The target is a MerR family transcriptional regulator from Pseudomonadota.

Target sequence: MLEPSNNQELPPIPGKRYFTIGEVSDLCGVKSHVLRYWEQEFPNLKPMKRRGNRRYYQRQDVLLIRQIRSLLYEHGYTISGARQKLNGEEAEDDTSQSKQLIRQYITELEDILKLLKQ

Starting minibinder: GEEREIEIEALFLLVLLLRMEGLNALSEEQAEKFLELFEEDYEDDPERYKRMKKLFRKAHKVVKEKVEKALANQ

In silico complex, binder last:
């Protein structure tokens, strides 16, 4: 499994083998409910559930989550495109005019979020 | 306070849906399916979940209408 290309922006991954969803969220910069969504969309992302129905991720899951993050947020793939890329298929970046319009409103919403968090 | 935090939660989820689904995010059916995934995160405060959903739907409708209007002018 290839490591995500942008690991230097994130904290070092500890040497332990199992991580809670909260730890993974911090290690990957991805909110817990986003991780739950990716579990449903990426077949290779299979956290273990243990006593009390808690999700546990292995170290390889953390690396995969970082790779997914890079594909979606840094390279502009949709979930479908990222899935194809992870399977070793060629996938295209979002270049359509309609997708650029969606990105325009994403940027506007992110600016509003930045102001709200001040 | 709390109302501002709920607004942040709702807008964050809308941004996430838009990033992940592109134009498919404008579908009300897709938006509702997406919101259902997060009910578990609010199990201790179902009223907060209802308030977040209301804000999300309002913002989603605004974005949907703006995008559709922009596409119709092309």
């Amino acid at each position: 499994m290839l490591e995500p290309s942008n690991n230097q922006e994130l904290p070092p991954i500890p040497g332990k083998r199992y991580f809670t969803i909260g730890e993974v969220s911090d290690l990957c910069g991805v909110k817990s409910h986003v991780l739950r969504y990716w579990e449903q969309e990426f077949p290779n992302l299979k956290p273990m559930k243990r006593r009390g129905n808690r999700r546990y991720y292995q170290r390889q899951d953390v690396l995969l989550i970082r790779q997914i993050r890079s594909l979606l947020y840094e390279h502009g793939y949709t979930i479908s495109g990222a899935r194809q890329k992870l399977n070793g298929e060629e996938a295209e970046d979002d270049t359509s005019q309609s997708k650029q319009l969606i990105r325009q409103y994403i940027t506007e919403l992110e600016d509003i979020l930045k102001l709200l968090k001040q | 306070g709390e109302e501002r935090e709920i607004e942040i939660e709702a807008l964050f989820l809308l941004v996430l849906l838009l990033r992940m689904e592109g134009l498919n995010a404008l579908s009300e059916e897709q938006a509702e399916k997406f919101l259902e995934l997060f009910e578990e995160d609010y199990e201790d405060d179902p009223e907060r979940y209802k308030r977040m959903k209301k804000l999300f739907r309002k913002a989603h409708k605004v974005v949907k209408e703006k995008v559709e209007k922009a596409l119709a002018n092309q």

All structures and binding effects described here are computed predictions, not experimental measurements.

Arg4Lys+Leu14Ile+Val67Ala leaves predicted binding about the same as for the starting binder, which remains the parent (the best design so far). These conservative substitutions lie in helices 1 and 3. Neither design docks reliably, so there are no contacts to compare.

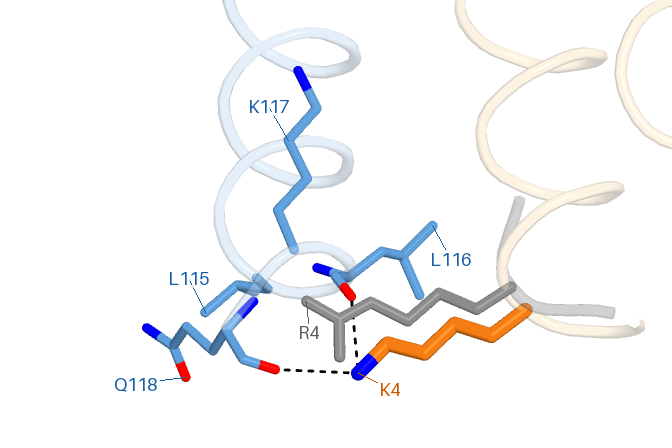
Arg4Lys near target Leu115, Leu116, Lys117 and Gln118, with the old side chain gray, the new one orange and target residues blue. These views use one predicted model apiece and draw its polar contacts as dashes; only those that persist from model to model count as bonds in the text.

Met20Tyr+Glu21Trp+Lys66Trp is predicted to impair binding. It adds bulky aromatics to binder helices 1 and 3 and removes two charges, but with the binding mode still uncertain, the loss has no clear structural explanation.

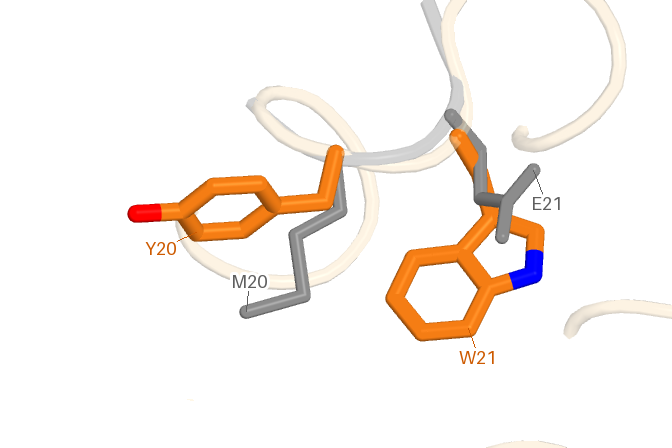
Met20Tyr+Glu21Trp, with the old binder superimposed on the new pose.

With Leu23Ile, predicted binding is essentially unchanged. The new isoleucine, in the loop after binder helix 1, rests against target Ser98, whereas the parent has no dependable placement. That contact brings no clear advantage, and Leu23 stays.

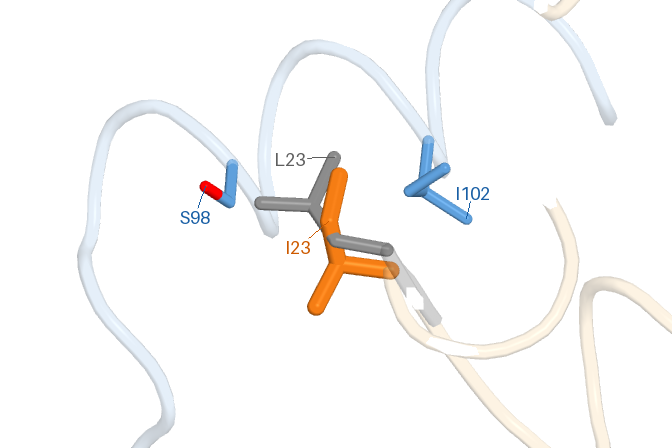
Leu23Ile beside target Ser98 and Ile102.

Predicted binding is weaker for Arg4Leu+Phe34Arg+Glu40Asp. Binder helix 1 loses a charge, while helix 2 trades an aromatic ring for a cation and has an acidic side chain shortened. Neither complex is defined well enough to show which change matters.

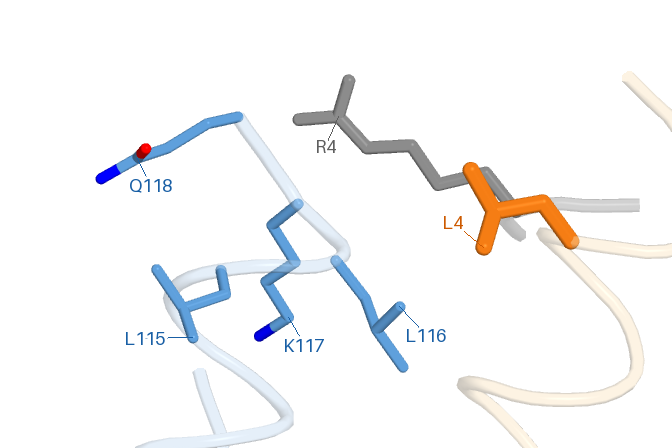
Arg4Leu near target Leu115 through Gln118.

Arg4Leu alone makes little difference to predicted binding, and the docking remains uncertain. This suggests that the previous loss involves the helix 2 substitutions, although it does not separate them.

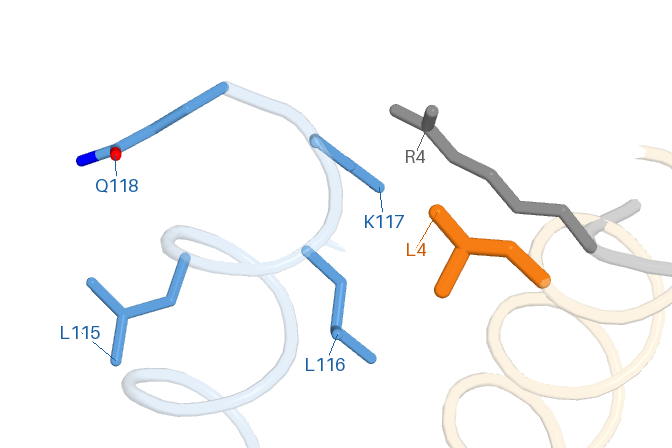
Arg4Leu with target Leu115, Leu116, Lys117 and Gln118.

Val67Ala by itself is predicted to be neutral for binding. Trimming this hydrophobic side chain on helix 3 still leaves the binder without a settled position, so the starting sequence remains the parent.

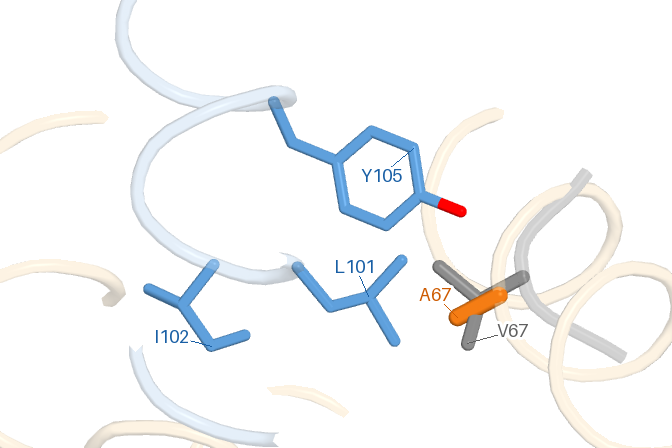
Val67Ala near target Leu101, Ile102 and Tyr105.

Leu37Ala is predicted to improve binding greatly. The binder now takes up a well-defined position, with Ala37 on helix 2 lying against target Arg36 and Tyr37 and its backbone hydrogen bonding to Arg36. A plausible reading is that branched, hydrophobic leucine fits this partly polar patch poorly and keeps the helix from seating. This design becomes the parent.

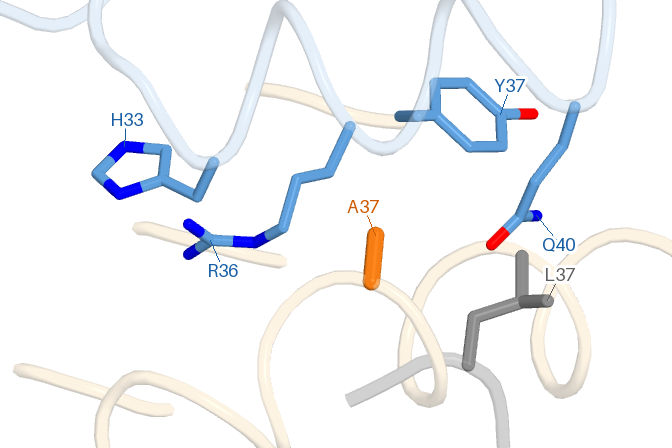
Leu37Ala among target His33, Arg36, Tyr37 and Gln40.

Phe38Ile gives about the same predicted binding as the new parent. Either side chain on helix 2 contacts target His33, so an aromatic ring seems unnecessary here. Binder Leu17 also settles against target Tyr37, but the substitution is not kept.

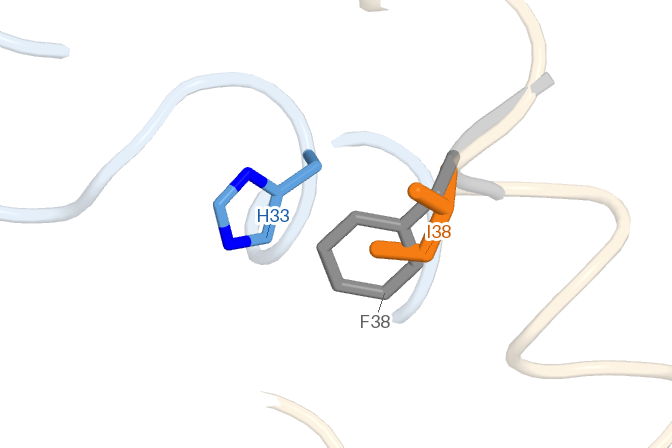
Phe38Ile next to target His33.

Glu36Lys has no appreciable effect on predicted binding. This helix 2 position only grazes target Gln40 with either residue, which probably explains why a charge reversal is tolerated. The parent stays.

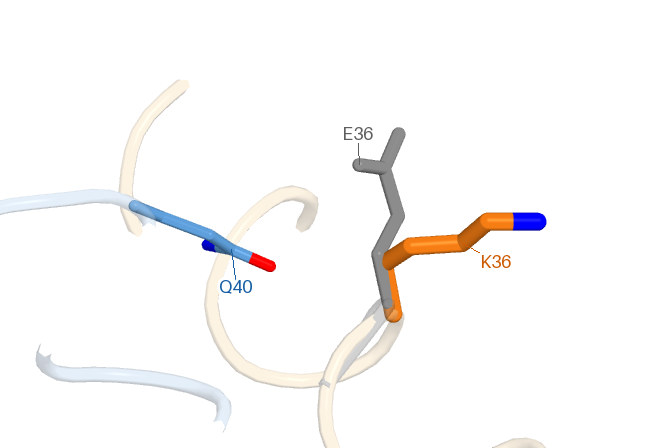
Glu36Lys near target Gln40.

With Leu17Tyr+Ala37Lys+Glu40Asp, predicted binding is far weaker, and the binder no longer docks reliably. In the parent, Leu17 brushes target Tyr37, Ala37 sits against target Arg36 and Tyr37, and Glu40 touches target Arg36 and forms a salt bridge with Arg55. Lysine would bring positive charge toward those arginines, the shorter aspartate might not reach its partner, and tyrosine could crowd the site. Any of these could contribute.

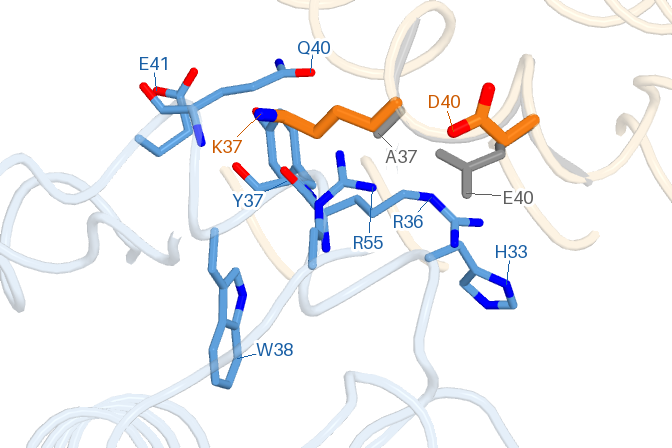
Ala37Lys+Glu40Asp overlaid on the parent's pose, with target residues including Arg36, Tyr37 and Arg55.

Leu16Glu+Asn24Asp+Leu71Glu comes out level with the parent in predicted binding and is not carried forward. On helix 1, position 16 exchanges packing against target Leu2 for a hydrogen bond to His33. The binder's loop residue Asp24 just reaches target Ser80, while Glu71 on helix 3 gives up most of leucine's contact with target Leu101. Elsewhere, helix 1 gains packing on target Lys31, Tyr37 and Trp38, but binder Glu7 and Leu23 lose their contacts with target Leu116 and Asp94, respectively. Gains and losses may cancel.

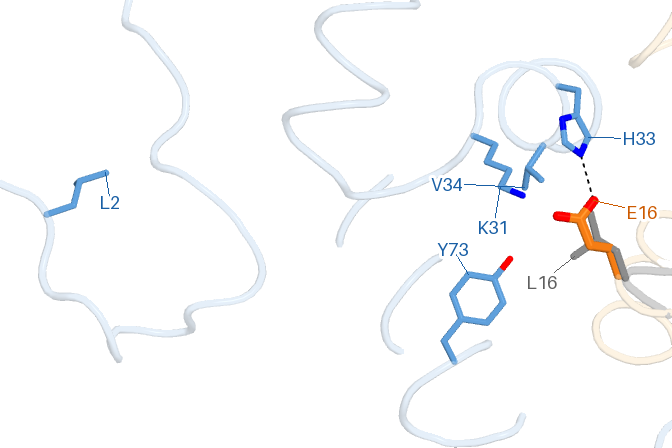
Leu16Glu with target Leu2, Lys31, His33, Val34 and Tyr73.

Phe34Pro is predicted to impair binding. Proline still touches target Tyr37, as phenylalanine does, but binder Gln30 loses its hydrogen bonds to target Tyr37 and Glu41, and binder Glu7 leaves target Leu116. Proline lacks the amide hydrogen that a helix relies on, so it may distort helix 2. New helix 1 contacts with target Val34 and Tyr73 apparently do not compensate.

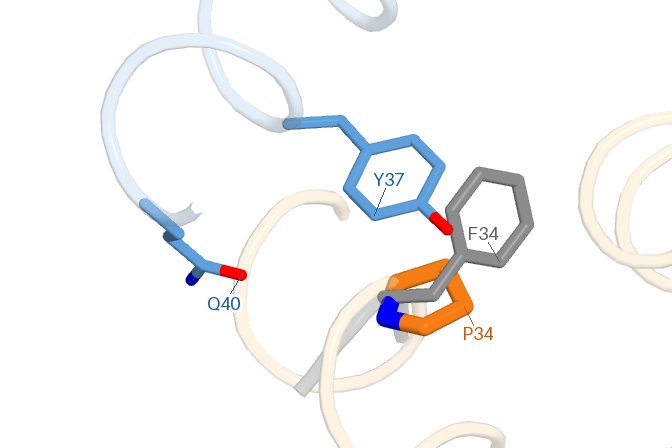
Phe34Pro beside target Tyr37 and Gln40.

Predicted binding holds steady with Leu13Val+Phe38Tyr+Ala70Leu, so the parent is retained. Binder position 13 has no consistent target contact either way. Tyr38 keeps the packing against target His33 and adds a hydrogen bond, while Leu70 meets target Leu101 as alanine does. Binder Phe12 picks up target Leu113 and Lys117, and binder Leu23 loses its packing on target Asp94. The added contacts bring no evident net benefit.

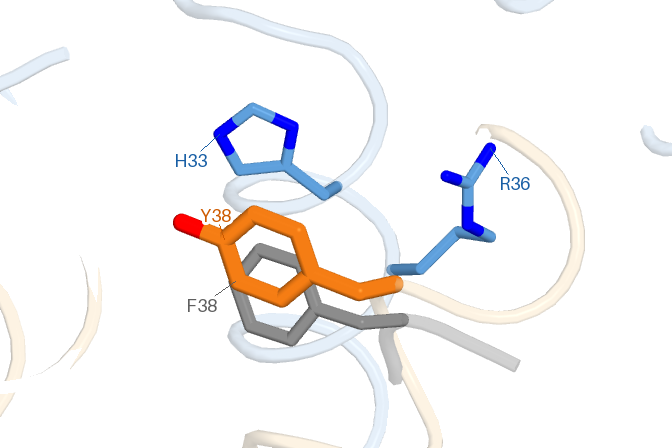
Phe38Tyr near target His33 and Arg36.

Leu23Pro weakens predicted binding. In the parent's loop, leucine lies against target Asp94, Ser98 and Ile102, and its backbone hydrogen bonds to Asp94. Proline keeps only the Ser98 contact, although binder Leu26 now meets target Ile102. Its shorter reach and constrained backbone probably suit this loop poorly.

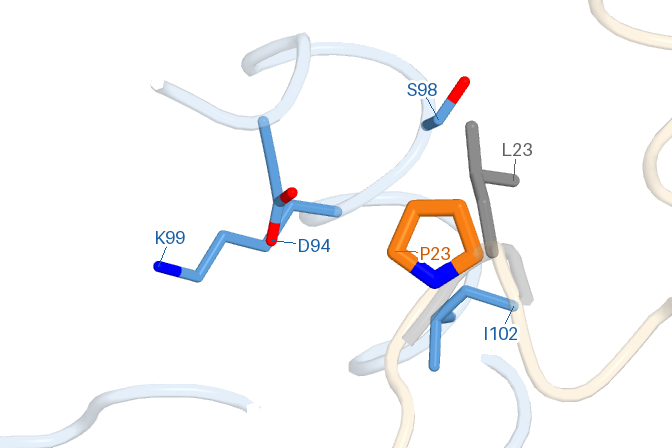
Leu23Pro among target Asp94, Ser98, Lys99 and Ile102.

On its own, Leu16Glu is predicted to improve binding, and it joins Leu37Ala in the parent. Packing against target Leu2 again gives way to a hydrogen bond with His33, while binder Phe12, Leu13 and Leu17 settle against target Lys31, His33 and Tyr37, respectively. A carboxylate seems to suit this polar, partly basic patch better than leucine does. The result also suggests that Asn24Asp, Leu71Glu or both offset the benefit earlier.

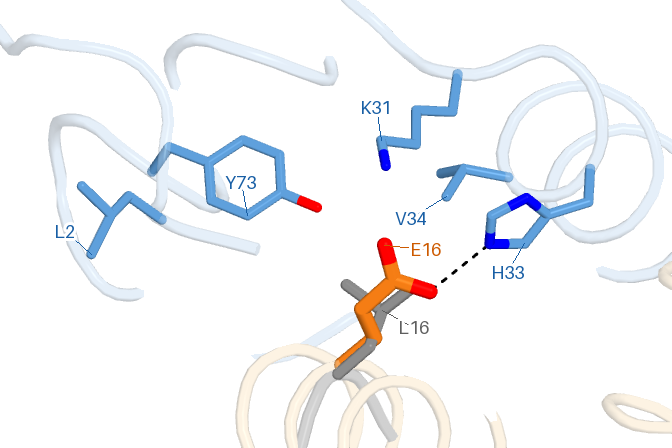
Leu16Glu amid target Leu2, Lys31, His33, Val34 and Tyr73.

Predicted binding is stronger with Phe12Glu+Ala37Glu+Phe38Ile, and all three substitutions are kept. Where Phe12 touches target Lys31, Glu12 lies against target Leu113 and forms a salt bridge with Lys117. Binder Glu37 preserves alanine's contacts and also reaches target Gln40, so a longer side chain can fit here, perhaps helped by its negative charge near target Arg36. Binder Ile38 stays against target His33.

Elsewhere, binder Glu16 gains a salt bridge with target Lys31 and binder Asp41 a hydrogen bond to target His33, while binder Lys33 loses its backbone hydrogen bond to target Gln40. Phe38Ile alone is neutral in the earlier parent, which points toward the glutamates, but neither is tested separately.

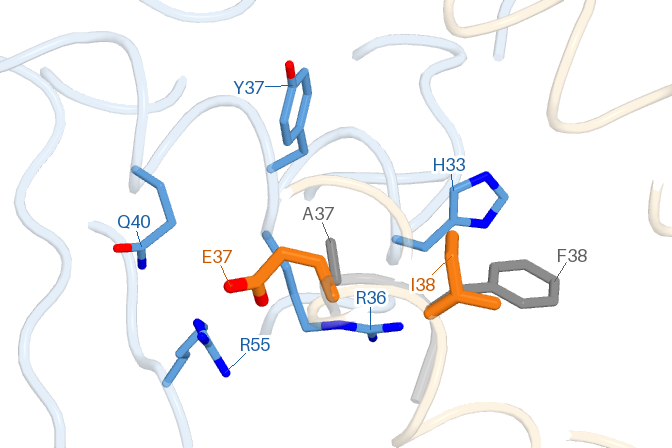
Ala37Glu+Phe38Ile with target His33, Arg36, Tyr37, Gln40 and Arg55.

The best design overall is therefore Phe12Glu+Leu16Glu+Leu37Glu+Phe38Ile, with a confidently modelled interface and far stronger predicted binding than the start.

Final sequence: GEEREIEIEALELLVELLRMEGLNALSEEQAEKFLEEIEEDYEDDPERYKRMKKLFRKAHKVVKEKVEKALANQ

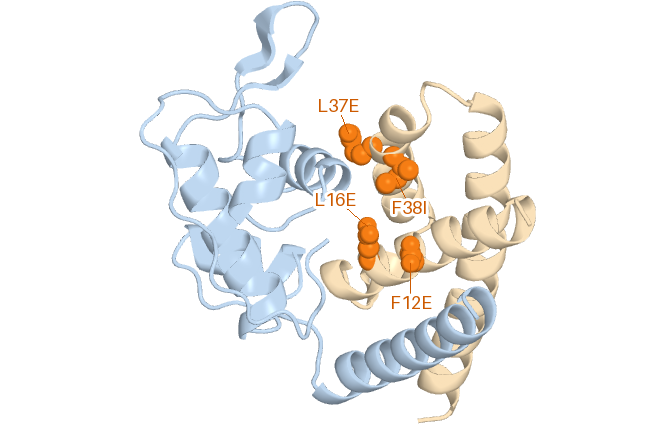
The whole final complex, with the target pale blue, the binder pale orange and side chains that differ from the start as orange spheres.

For this target, the predictions favor acidic binder residues facing its basic side chains: Glu12 at target Lys117, Glu16 at target Lys31 and His33, and Glu40 and Asp41 at target Arg36. Binder position 37 has the largest isolated effect, with alanine much preferred to leucine and glutamate accommodated in combination. Binder position 38 is permissive, accepting phenylalanine, isoleucine or tyrosine against target His33.

Hydrophobic packing carries much of the remaining modelled interface, though most of it is not tested residue by residue. Binder Ile8, Leu11, Leu14, Val15 and Leu18 line the target helix from Ile102 to Leu116. Binder Met20 and Phe34 meet target Tyr37, binder Leu23 reaches target Ser98 and Ile102, and helix 3 covers target Leu101 and Tyr105.

The predictions argue against proline at binder positions 23 and 34 and leucine at 37. Positive charge at binder position 34 or 37 also looks unfavorable, although that evidence comes only from combined substitutions.